# Antibody substitutions at the surface of an Abi family protein

The binder covers a surface near the N-terminus of an Abi family protein from Lachnospiraceae, whose sequence here may be a single domain. A lysine-bearing loop leads into a helix with exposed aromatic and acidic side chains, followed by another loop and an arginine.

Target: MQTPKKFSSFSDQVFWISDEKGIKIKDREYAEEMLRQIGYFPLMGGYKHLFRISNTKKYKVGTSFEEIVSLYKFDAELRELFFKYLLQIERQMRSLMSYYFTEMYGTVSICSH

Starting antibody Fv: VH: QVQLVQSGAEVKKPGSSVKVSCKASGGSVSLYSASWVRQAPGQGLEWMGWIFRNLGETNYAQKFQGRVIITADESSNTAYMELNSLKSEDTAVYYCAKWLFVVDNRGRMSLVFAFGIWGQGTMVTVSS VL: DIVLTQTPLSLPVSLGDQASISCRSSQSLVDSNGDNALHWYLQKPGQSPKLLIYKASNRFSGVPDRFSGSGSGTDFTLKISRVEAEDLGVYFCSQGLDESSTTFGAGTKLELK

Predicted complex (target, then binder):
Amino acid sequence: MQTPKKFSSFSDQVFWISDEKGIKIKDREYAEEMLRQIGYFPLMGGYKHLFRISNTKKYKVGTSFEEIVSLYKFDAELRELFFKYLLQIERQMRSLMSYYFTEMYGTVSICSH
Amino acid sequence: QVQLVQSGAEVKKPGSSVKVSCKASGGSVSLYSASWVRQAPGQGLEWMGWIFRNLGETNYAQKFQGRVIITADESSNTAYMELNSLKSEDTAVYYCAKWLFVVDNRGRMSLVFAFGIWGQGTMVTVSS
Amino acid sequence: DIVLTQTPLSLPVSLGDQASISCRSSQSLVDSNGDNALHWYLQKPGQSPKLLIYKASNRFSGVPDRFSGSGSGTDFTLKISRVEAEDLGVYFCSQGLDESSTTFGAGTKLELK
């Protein structure tokens, strides 16, 4: 069995986010868990345009890591909801098209003849 | 070029307090955190403590607990170390410093608890 | 409490000599990532300390390749392959196992015979 690869700790990510990016972290353990569950790049890369001062890399005063996580979770739930209903709409459209094709051409009757 | 620039030398009487400043200049470094280390004349280095402002955390060496206060002011990009109830043995050069972030060969960031950037030092003399 | 013992305390050399400085820790400096949390600094007269080697063997930016670090666990060595005048001063080892404390060795003065 190969030796497992070494990983940067989630603690290192917390120090980087708070010290280099200047983002407040109210709860270290929560932040580490969210970085473990979701990942650095989805959280830090996905929403930077909403939390930064326009045309700068500086974050808006008072920006917290917990705010970024909340937006991620909301966005994820919204995407799941849309996908659910889009799939439902697609199934309904296929059913309607199949019905109208059968009504127009009489699929069973035409094929028996 | 990033530099940590400290306030000037001070002469103090026993029982008084001193507050040393440390300001980051050059480059794009924001001073949200700082560590403080002192060195008595002809002696070695002694760690005093650190602050991480955006975590709301400070940590002080046991020897200085109750006498040292480390703060950081975001608006002025300046960190401070205040040492109270000064004694003659507190005569030393006081340095601010920052821990080192490195990127390993796999592109992963790691905080190293070593000081990559040091201020020029501030001599504090406590008259006996 | 982690104690670092440096030997020798004074190391007289001639320019061009190889120099070797030892640092011994009272306990293992292997951190949770498997790295050796032992670091080396040079302090020239009238100057701030400067980082030379971090994590036992990694040269810091701008440090000449004549400096090398080795060792693991409790025993560490700094070597200078050919001493130059600019290398004279006091060498300190330090431990940074985690954020809770930093400890320094007493120093080794590298000086001309």
């Amino acid at each position: 069995m190969q030796t497992p690869k070494k990983f940067s700790s989630f603690s290192d990510q917390v120090f980087w986010i708070s010290d280099e990016k200047g983002i407040k972290i109210k709860d270290r353990e929560y932040a580490e868990e969210m970085l473990r569950q979701i990942g650095y790049f989805p959280l830090m890369g996905g929403y930077k345009h909403l939390f930064r001062i326009s045309n700068t890399k500086k974050y808006k005063v008072g920006t917290s890591f917990e705010e970024i996580v909340s937006l991620y979770k909301f966005d994820a739930e919204l995407r799941e909801l849309f996908f659910k209903y889009l799939l439902q709409i697609e199934r309904q459209m296929r059913s309607l098209m199949s019905y109208y094709f059968t009504e127009m051409y009489g699929t069973v009757s035409i094929c028996s003849h | 070029q990033v530099q940590l620039v400290q306030s000037g030398a001070e002469v103090k009487k026993p029982g008084s307090s001193v507050k040393v400043s440390c300001k980051a200049s050059g480059g794009s470094v924001s001073l949200y955190s700082a560590s403080w280390v002192r060195q008595a004349p002809g002696q070695g280095l002694e760690w005093m403590g650190w602050i991480f402002r955006n975590l709301g955390e400070t940590n002080y060496a046991q020897k200085f607990q109750g006498r040292v206060i480390i703060t950081a002011d975001e608006s002025s990009n300046t960190a401070y170390m205040e040492l109270n109830s000064l004694k003659s043995e507190d005569t030393a050069v006081y340095y601010c410093a920052k821990w080192l972030f490195v990127v390993d060969n796999r592109g992963r960031m790691s905080l190293v608890f070593a000081f990559g950037i040091w201020g020029q030092g501030t001599m504090v003399t406590v008259s006996s | 409490d982690i104690v670092l013992t440096q030997t020798p305390l004074s190391l007289p050399v001639s320019l061009g000599d190889q120099a070797s400085i030892s640092c011994r820790s009272s306990q293992s400096l292997v951190d949770s990532n498997g790295d050796n949390a032992l670091h080396w600094y040079l302090q020239k007269p009238g100057q701030s300390p400067k980082l030379l080697i971090y994590k036992a063997s990694n040269r810091f930016s701008g440090v000449p390749d004549r400096f090398s670090g080795s060792g693991s666990g409790t025993d560490f060595t700094l070597k200078i392959s050919r001493v130059e005048a600019e290398d004279l001063g006091v060498y300190f080892c330090s431990q940074g196992l985690d954020e809770s404390s930093t400890t320094f060795g007493a120093g080794t003065k590298l000086e001309l015979k």

All structures and effects on binding described here come from computational prediction, and none from laboratory measurement. Binder residues are labelled heavy or light and numbered sequentially along each chain. Each mutant is compared with the parent, the best design up to that point.

## Heavy F101L and R106P

Both substitutions lie in CDR-H3. Heavy F101 rests against target F15, W16 and E20, while heavy R106 has no lasting contact. What happens with leucine and proline in their places?

Prediction: The pair is expected to hurt binding greatly, and the parent stays. The model cannot place the mutant with confidence. Proline may distort the loop, or leucine may fit poorly, but the two effects cannot be separated.

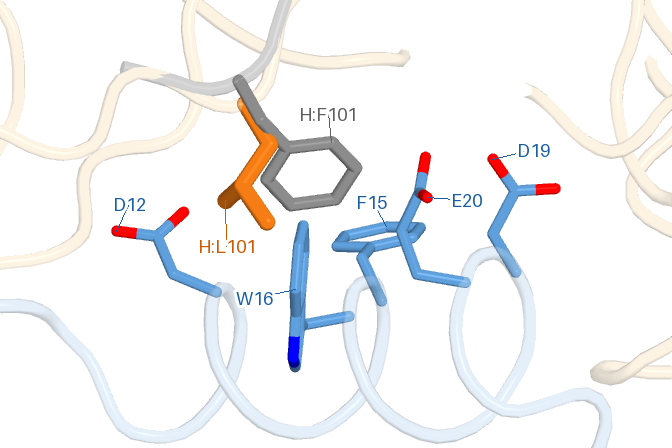
Heavy F101L laid onto the parent's pose near target F15, W16 and E20, with the old side chain gray, the new one orange and target residues blue. Each close-up shows one of several predicted models, with close polar atoms joined by dashes; the text follows the consensus of the predictions, so the two can differ.

## Heavy F52N

In CDR-H2, heavy F52 lies against target F15 and D19. How does a small amide compare with this aromatic ring?

Prediction: Asparagine is predicted to boost binding, so this mutant becomes the parent. Heavy N52 forms a hydrogen bond with target S18. Heavy W50 now meets target F15 and heavy S30 hydrogen-bonds to target D19, although heavy L55 loses touch with target R28. A compact polar group probably suits the serine hydroxyl while letting its neighbours settle against the helix.

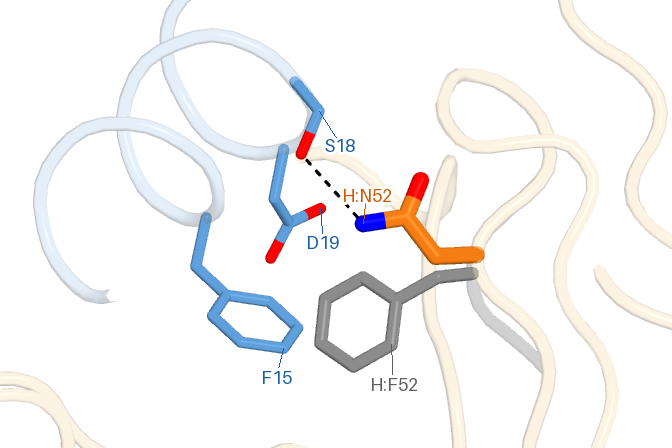
Heavy F52N with target F15, S18 and D19.

## Heavy L111F

Heavy L111, in CDR-H3, leans on target F15. What does a phenylalanine do here?

Prediction: The substitution is predicted to be harmless but brings no gain, and leucine is kept. Heavy F111 contacts target D12 and F15, with a backbone hydrogen bond to D12. Heavy F113 also reaches target F15 and heavy F101 meets target E20, while heavy S30 loses its bond to the target D19 side chain. Either hydrophobic residue seems adequate for covering the target's ring.

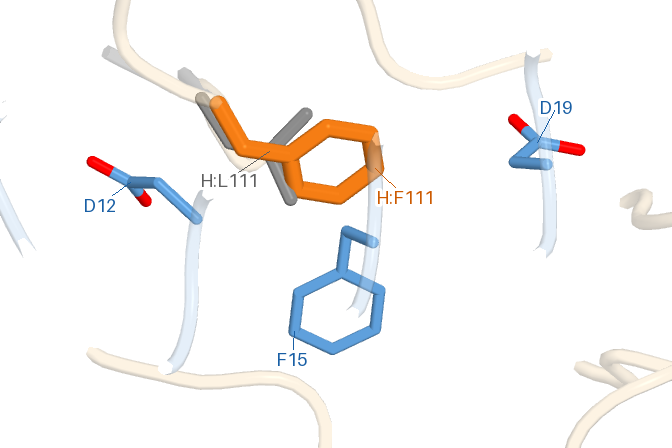
Heavy L111F beside target D12, F15 and D19.

## Heavy N52L and M109P

Heavy N52 hydrogen-bonds to target S18. Heavy M109, in CDR-H3, nestles against target F7 and W16 and pairs its backbone with those of target K6 and S8. How do leucine and proline fare at these sites?

Prediction: Together they are predicted to diminish binding sharply, and neither is carried forward. No reliable pose emerges. Leucine's side chain cannot hydrogen-bond to serine, and proline lacks the amide hydrogen used in backbone pairing, so either could be responsible.

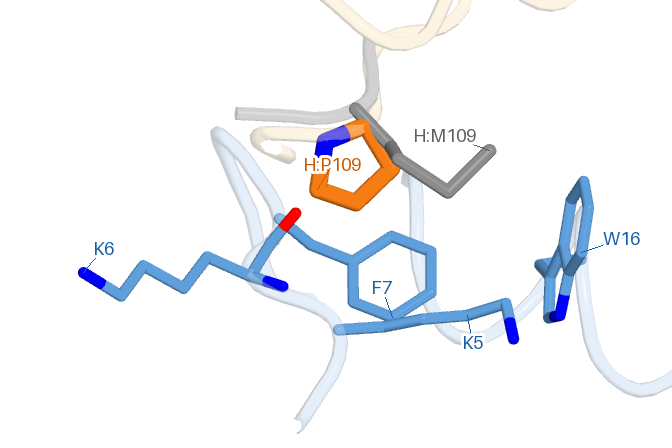
Heavy M109P laid onto the parent's pose near target K5, K6, F7 and W16.

## Heavy Y32K

Heavy Y32, in CDR-H1, covers target D19 and G22 at the end of the helix. What follows from putting lysine next to that aspartate?

Prediction: Lysine is expected to be very harmful, so tyrosine stays. The antibody adopts a different pose, with heavy K32 against target E80. A broad ring can lie close over a glycine, and a flexible charged chain probably cannot replace that fit, even with an acid nearby.

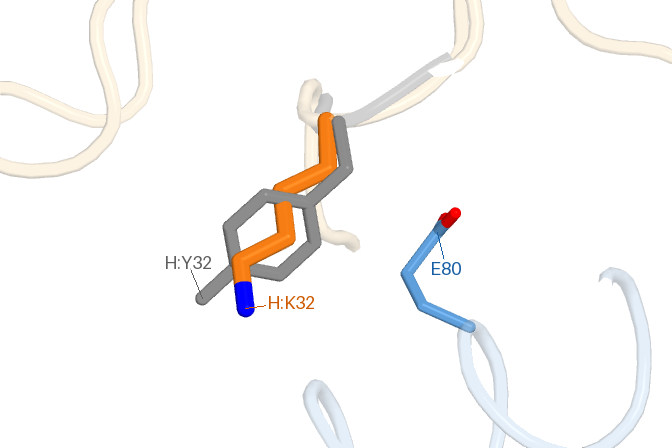
Heavy Y32K near target E80, with the parent laid onto the mutant's pose.

## Heavy V29F and G107R

Heavy V29, in CDR-H1, makes no regular contact with the target, and heavy G107, in CDR-H3, only grazes target K6. What comes of enlarging both?

Prediction: This pair is expected to help binding, and both substitutions enter the parent. The contacts do not explain why. Heavy F29 stays off the target, heavy R107 sits near the like charge of target K5, and heavy S30 loses its hydrogen bonds to target D19. An effect on loop shape is possible, but neither substitution can be credited alone.

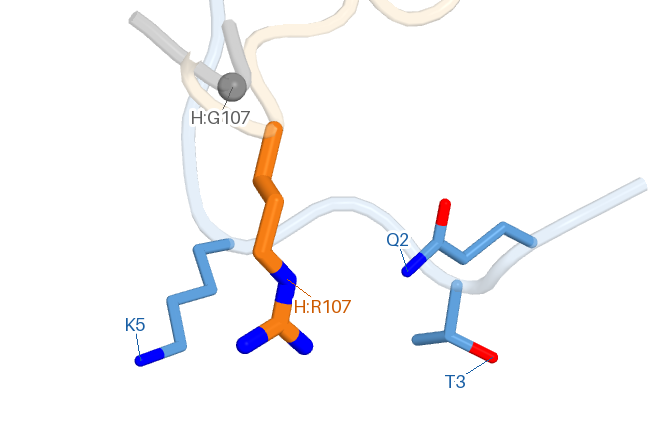
Heavy G107R alongside target Q2, T3 and K5.

## Heavy V103L

Heavy V103 sits in CDR-H3 without consistently touching the target. Does a slightly longer side chain make a difference?

Prediction: Binding is expected to stay about the same, and valine remains. Heavy L103 just brushes target P4, and heavy N54 gains contact with target G22. Such glancing additions probably bury too little surface to matter.

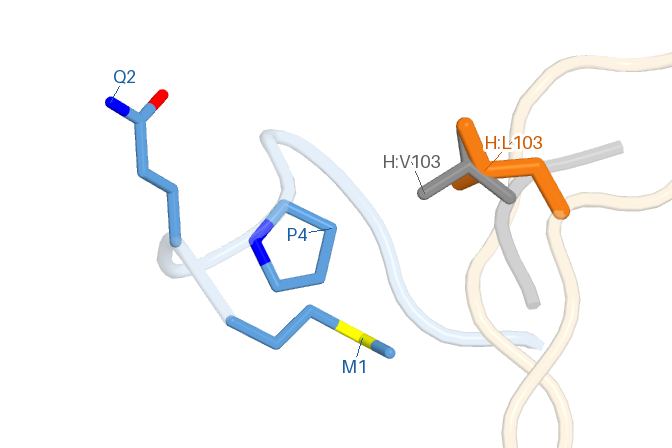
Heavy V103L with target M1, Q2 and P4.

## Heavy L55K and E57N

In CDR-H2, heavy L55 fits among target V14, F15, S18 and I25, while heavy E57 forms a salt bridge with target R28. How does the interface respond to lysine and asparagine?

Prediction: A large loss of binding is predicted, and the parent is unchanged. The model finds no convincing placement. Lysine would bring charge into a mostly hydrophobic patch near an arginine, and asparagine would remove that arginine's acidic partner here. Both are plausible costs, with unknown shares.

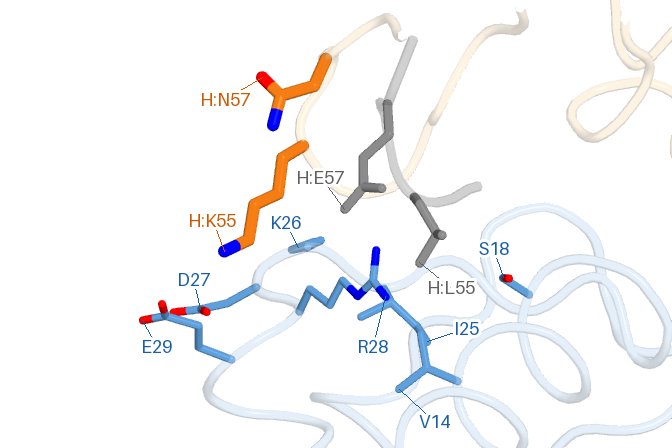
Heavy L55K and E57N laid onto the parent's pose near target V14, S18, I25 and R28.

## Light A37S

Light A37, in CDR-L1, has no persistent target contact. What does adding a hydroxyl do?

Prediction: Serine is predicted to be neutral and is not adopted. Light S37 also stays clear of the target, which likely explains the indifference.

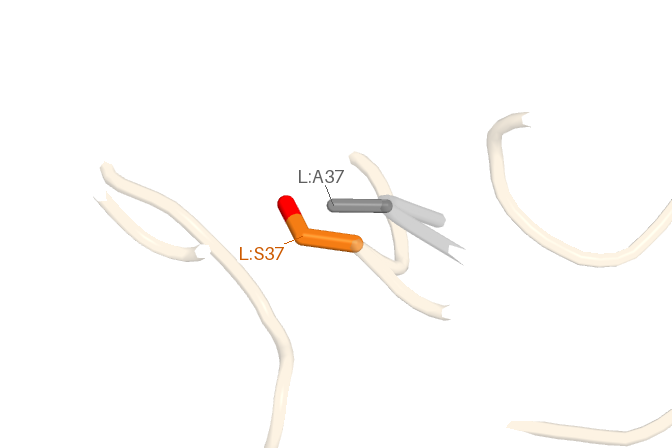
Light A37S, with no target residue close enough to be drawn.

## Heavy R107N

Heavy R107 holds its positive charge near target K5. What if it becomes an uncharged asparagine?

Prediction: The substitution is expected neither to help nor to hurt, so arginine stays. Heavy N107 makes only faint contact with target K6. The like-charge pairing apparently costs little, and the earlier gain does not seem to require arginine itself.

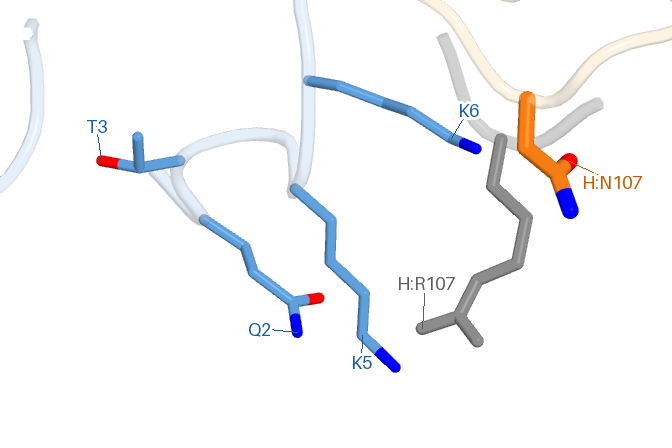
Heavy R107N near target Q2, T3, K5 and K6.

## Heavy R108W

Heavy R108, in CDR-H3, runs along target K6, F7 and S8. How does tryptophan compare?

Prediction: Tryptophan is predicted to be harmless, with no advantage, and the parent keeps arginine. Heavy W108 covers the same stretch. Both side chains are large with a flat end, suggesting that coverage matters more than charge here.

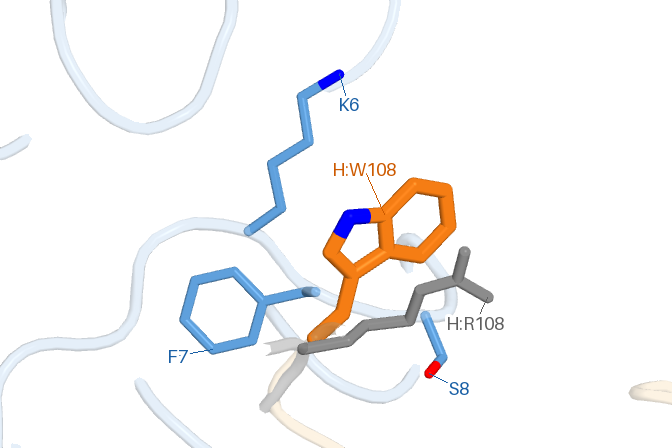
Heavy R108W against target K6, F7 and S8.

## Heavy F101N

In the current parent, heavy F101 contacts target F15 and W16. What is the effect of asparagine among these rings?

Prediction: Little change in binding is expected, and phenylalanine is retained. Heavy N101 still touches target W16 and hydrogen-bonds to target D19 and E20. Elsewhere, heavy E74 gains a salt bridge with target K24, and heavy S28 and R107 gain hydrogen bonds to target K58 and T3, respectively. Heavy M109 loses its contact with target P4 and backbone bond to target S8, and heavy L111 its bond to target D12.

Gains and losses seem to cancel. Since the ring is dispensable here, suspicion in the F101L and R106P mutant shifts toward proline, although leucine could not make these side-chain hydrogen bonds either.

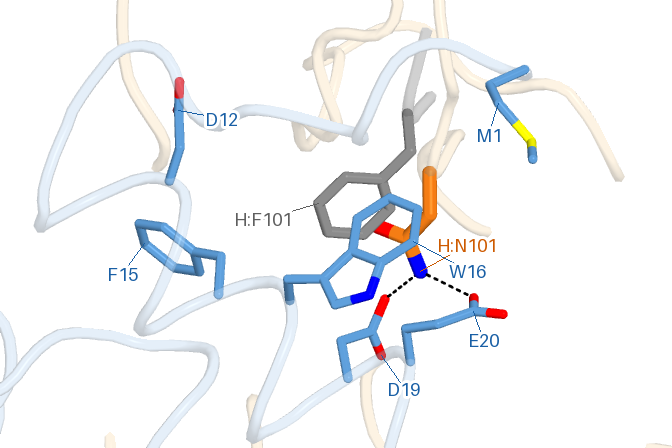
Heavy F101N among target F15, W16, D19 and E20.

## Heavy N52M

The amide of heavy N52 is paired with target S18. How does a flexible, nonpolar methionine fare?

Prediction: Methionine is predicted to diminish binding severely, and asparagine stays. The pose shifts, placing heavy M52 against target F83 and L87. Heavy W50, L55 and R108 lose contact with target F15, V14 and K6, respectively. Losing the hydrogen bond may contribute, but the starting phenylalanine held the site without it, so shape probably matters too.

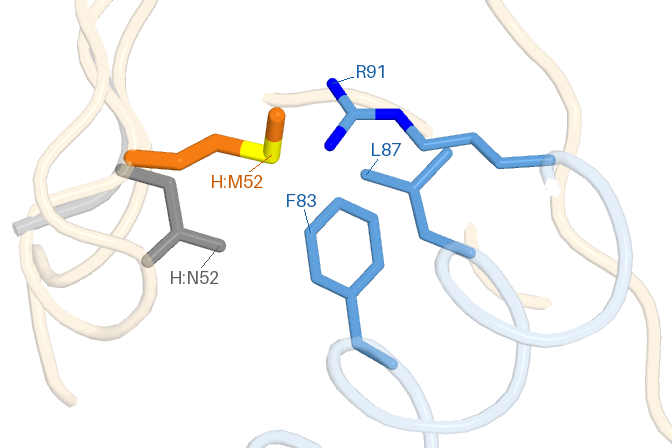
Heavy N52M near target F83, L87 and R91, with the parent laid onto the mutant's pose.

## Heavy N52K

Lysine is polar like heavy N52, the partner of target S18, but longer and charged. What does it do here?

Prediction: It is expected to hurt binding, and the parent stands. Heavy K52 lies against target F15, close to the positive charge of target R28. Heavy W50, heavy L55 and light E99 all lose contact with target F15, while heavy F101 gains target F7. Repulsion and crowding are the likely causes.

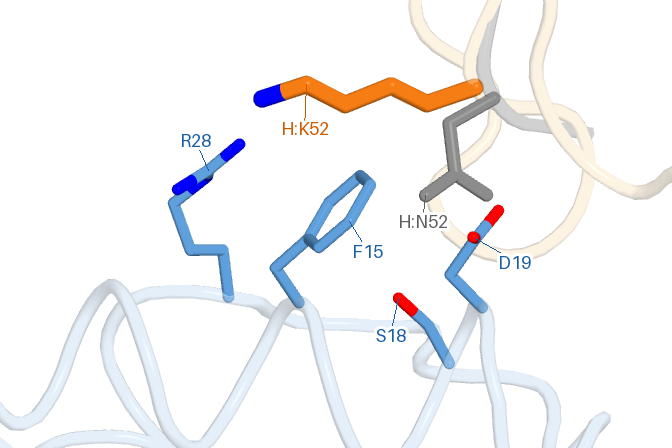
Heavy N52K with target F15, S18, D19 and R28.

## What this target wants from a binder

The best design carries heavy V29F, F52N and G107R. It is predicted to bind far better than the start, with moderate confidence in the modelled interface.

Final antibody Fv: VH: QVQLVQSGAEVKKPGSSVKVSCKASGGSFSLYSASWVRQAPGQGLEWMGWINRNLGETNYAQKFQGRVIITADESSNTAYMELNSLKSEDTAVYYCAKWLFVVDNRRRMSLVFAFGIWGQGTMVTVSS VL: DIVLTQTPLSLPVSLGDQASISCRSSQSLVDSNGDNALHWYLQKPGQSPKLLIYKASNRFSGVPDRFSGSGSGTDFTLKISRVEAEDLGVYFCSQGLDESSTTFGAGTKLELK

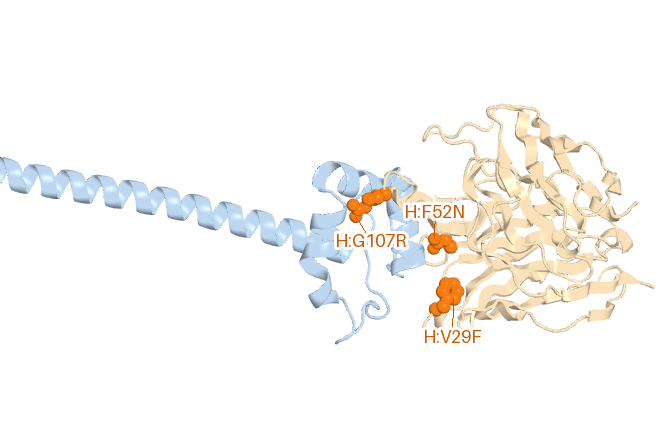
The final complex, with the target pale blue, the binder pale orange and side chains that differ from the start as orange spheres.

The predictions favor hydrophobic cover for target F15 and W16, supplied by heavy W50, L55, F101, M109 and L111. Around it, they favor matched polar partners: heavy N52 for target S18, heavy S33 and K98 for target D19, and heavy E57 and light E99 for target R28. Heavy Y32 lays a ring over the helix end, while heavy N54 and M109 pair their backbones with the flanking target loops. Several of these roles rest on modelled contacts alone.

There is room for variation at heavy 101, 103, 107, 108 and 111, and at light 37. The predictions argue against lysine at heavy 32 and against methionine or lysine at heavy 52. With less certainty, because these substitutions came in pairs, they also discourage proline at heavy 106 or 109 and giving up the leucine and glutamate at heavy 55 and 57.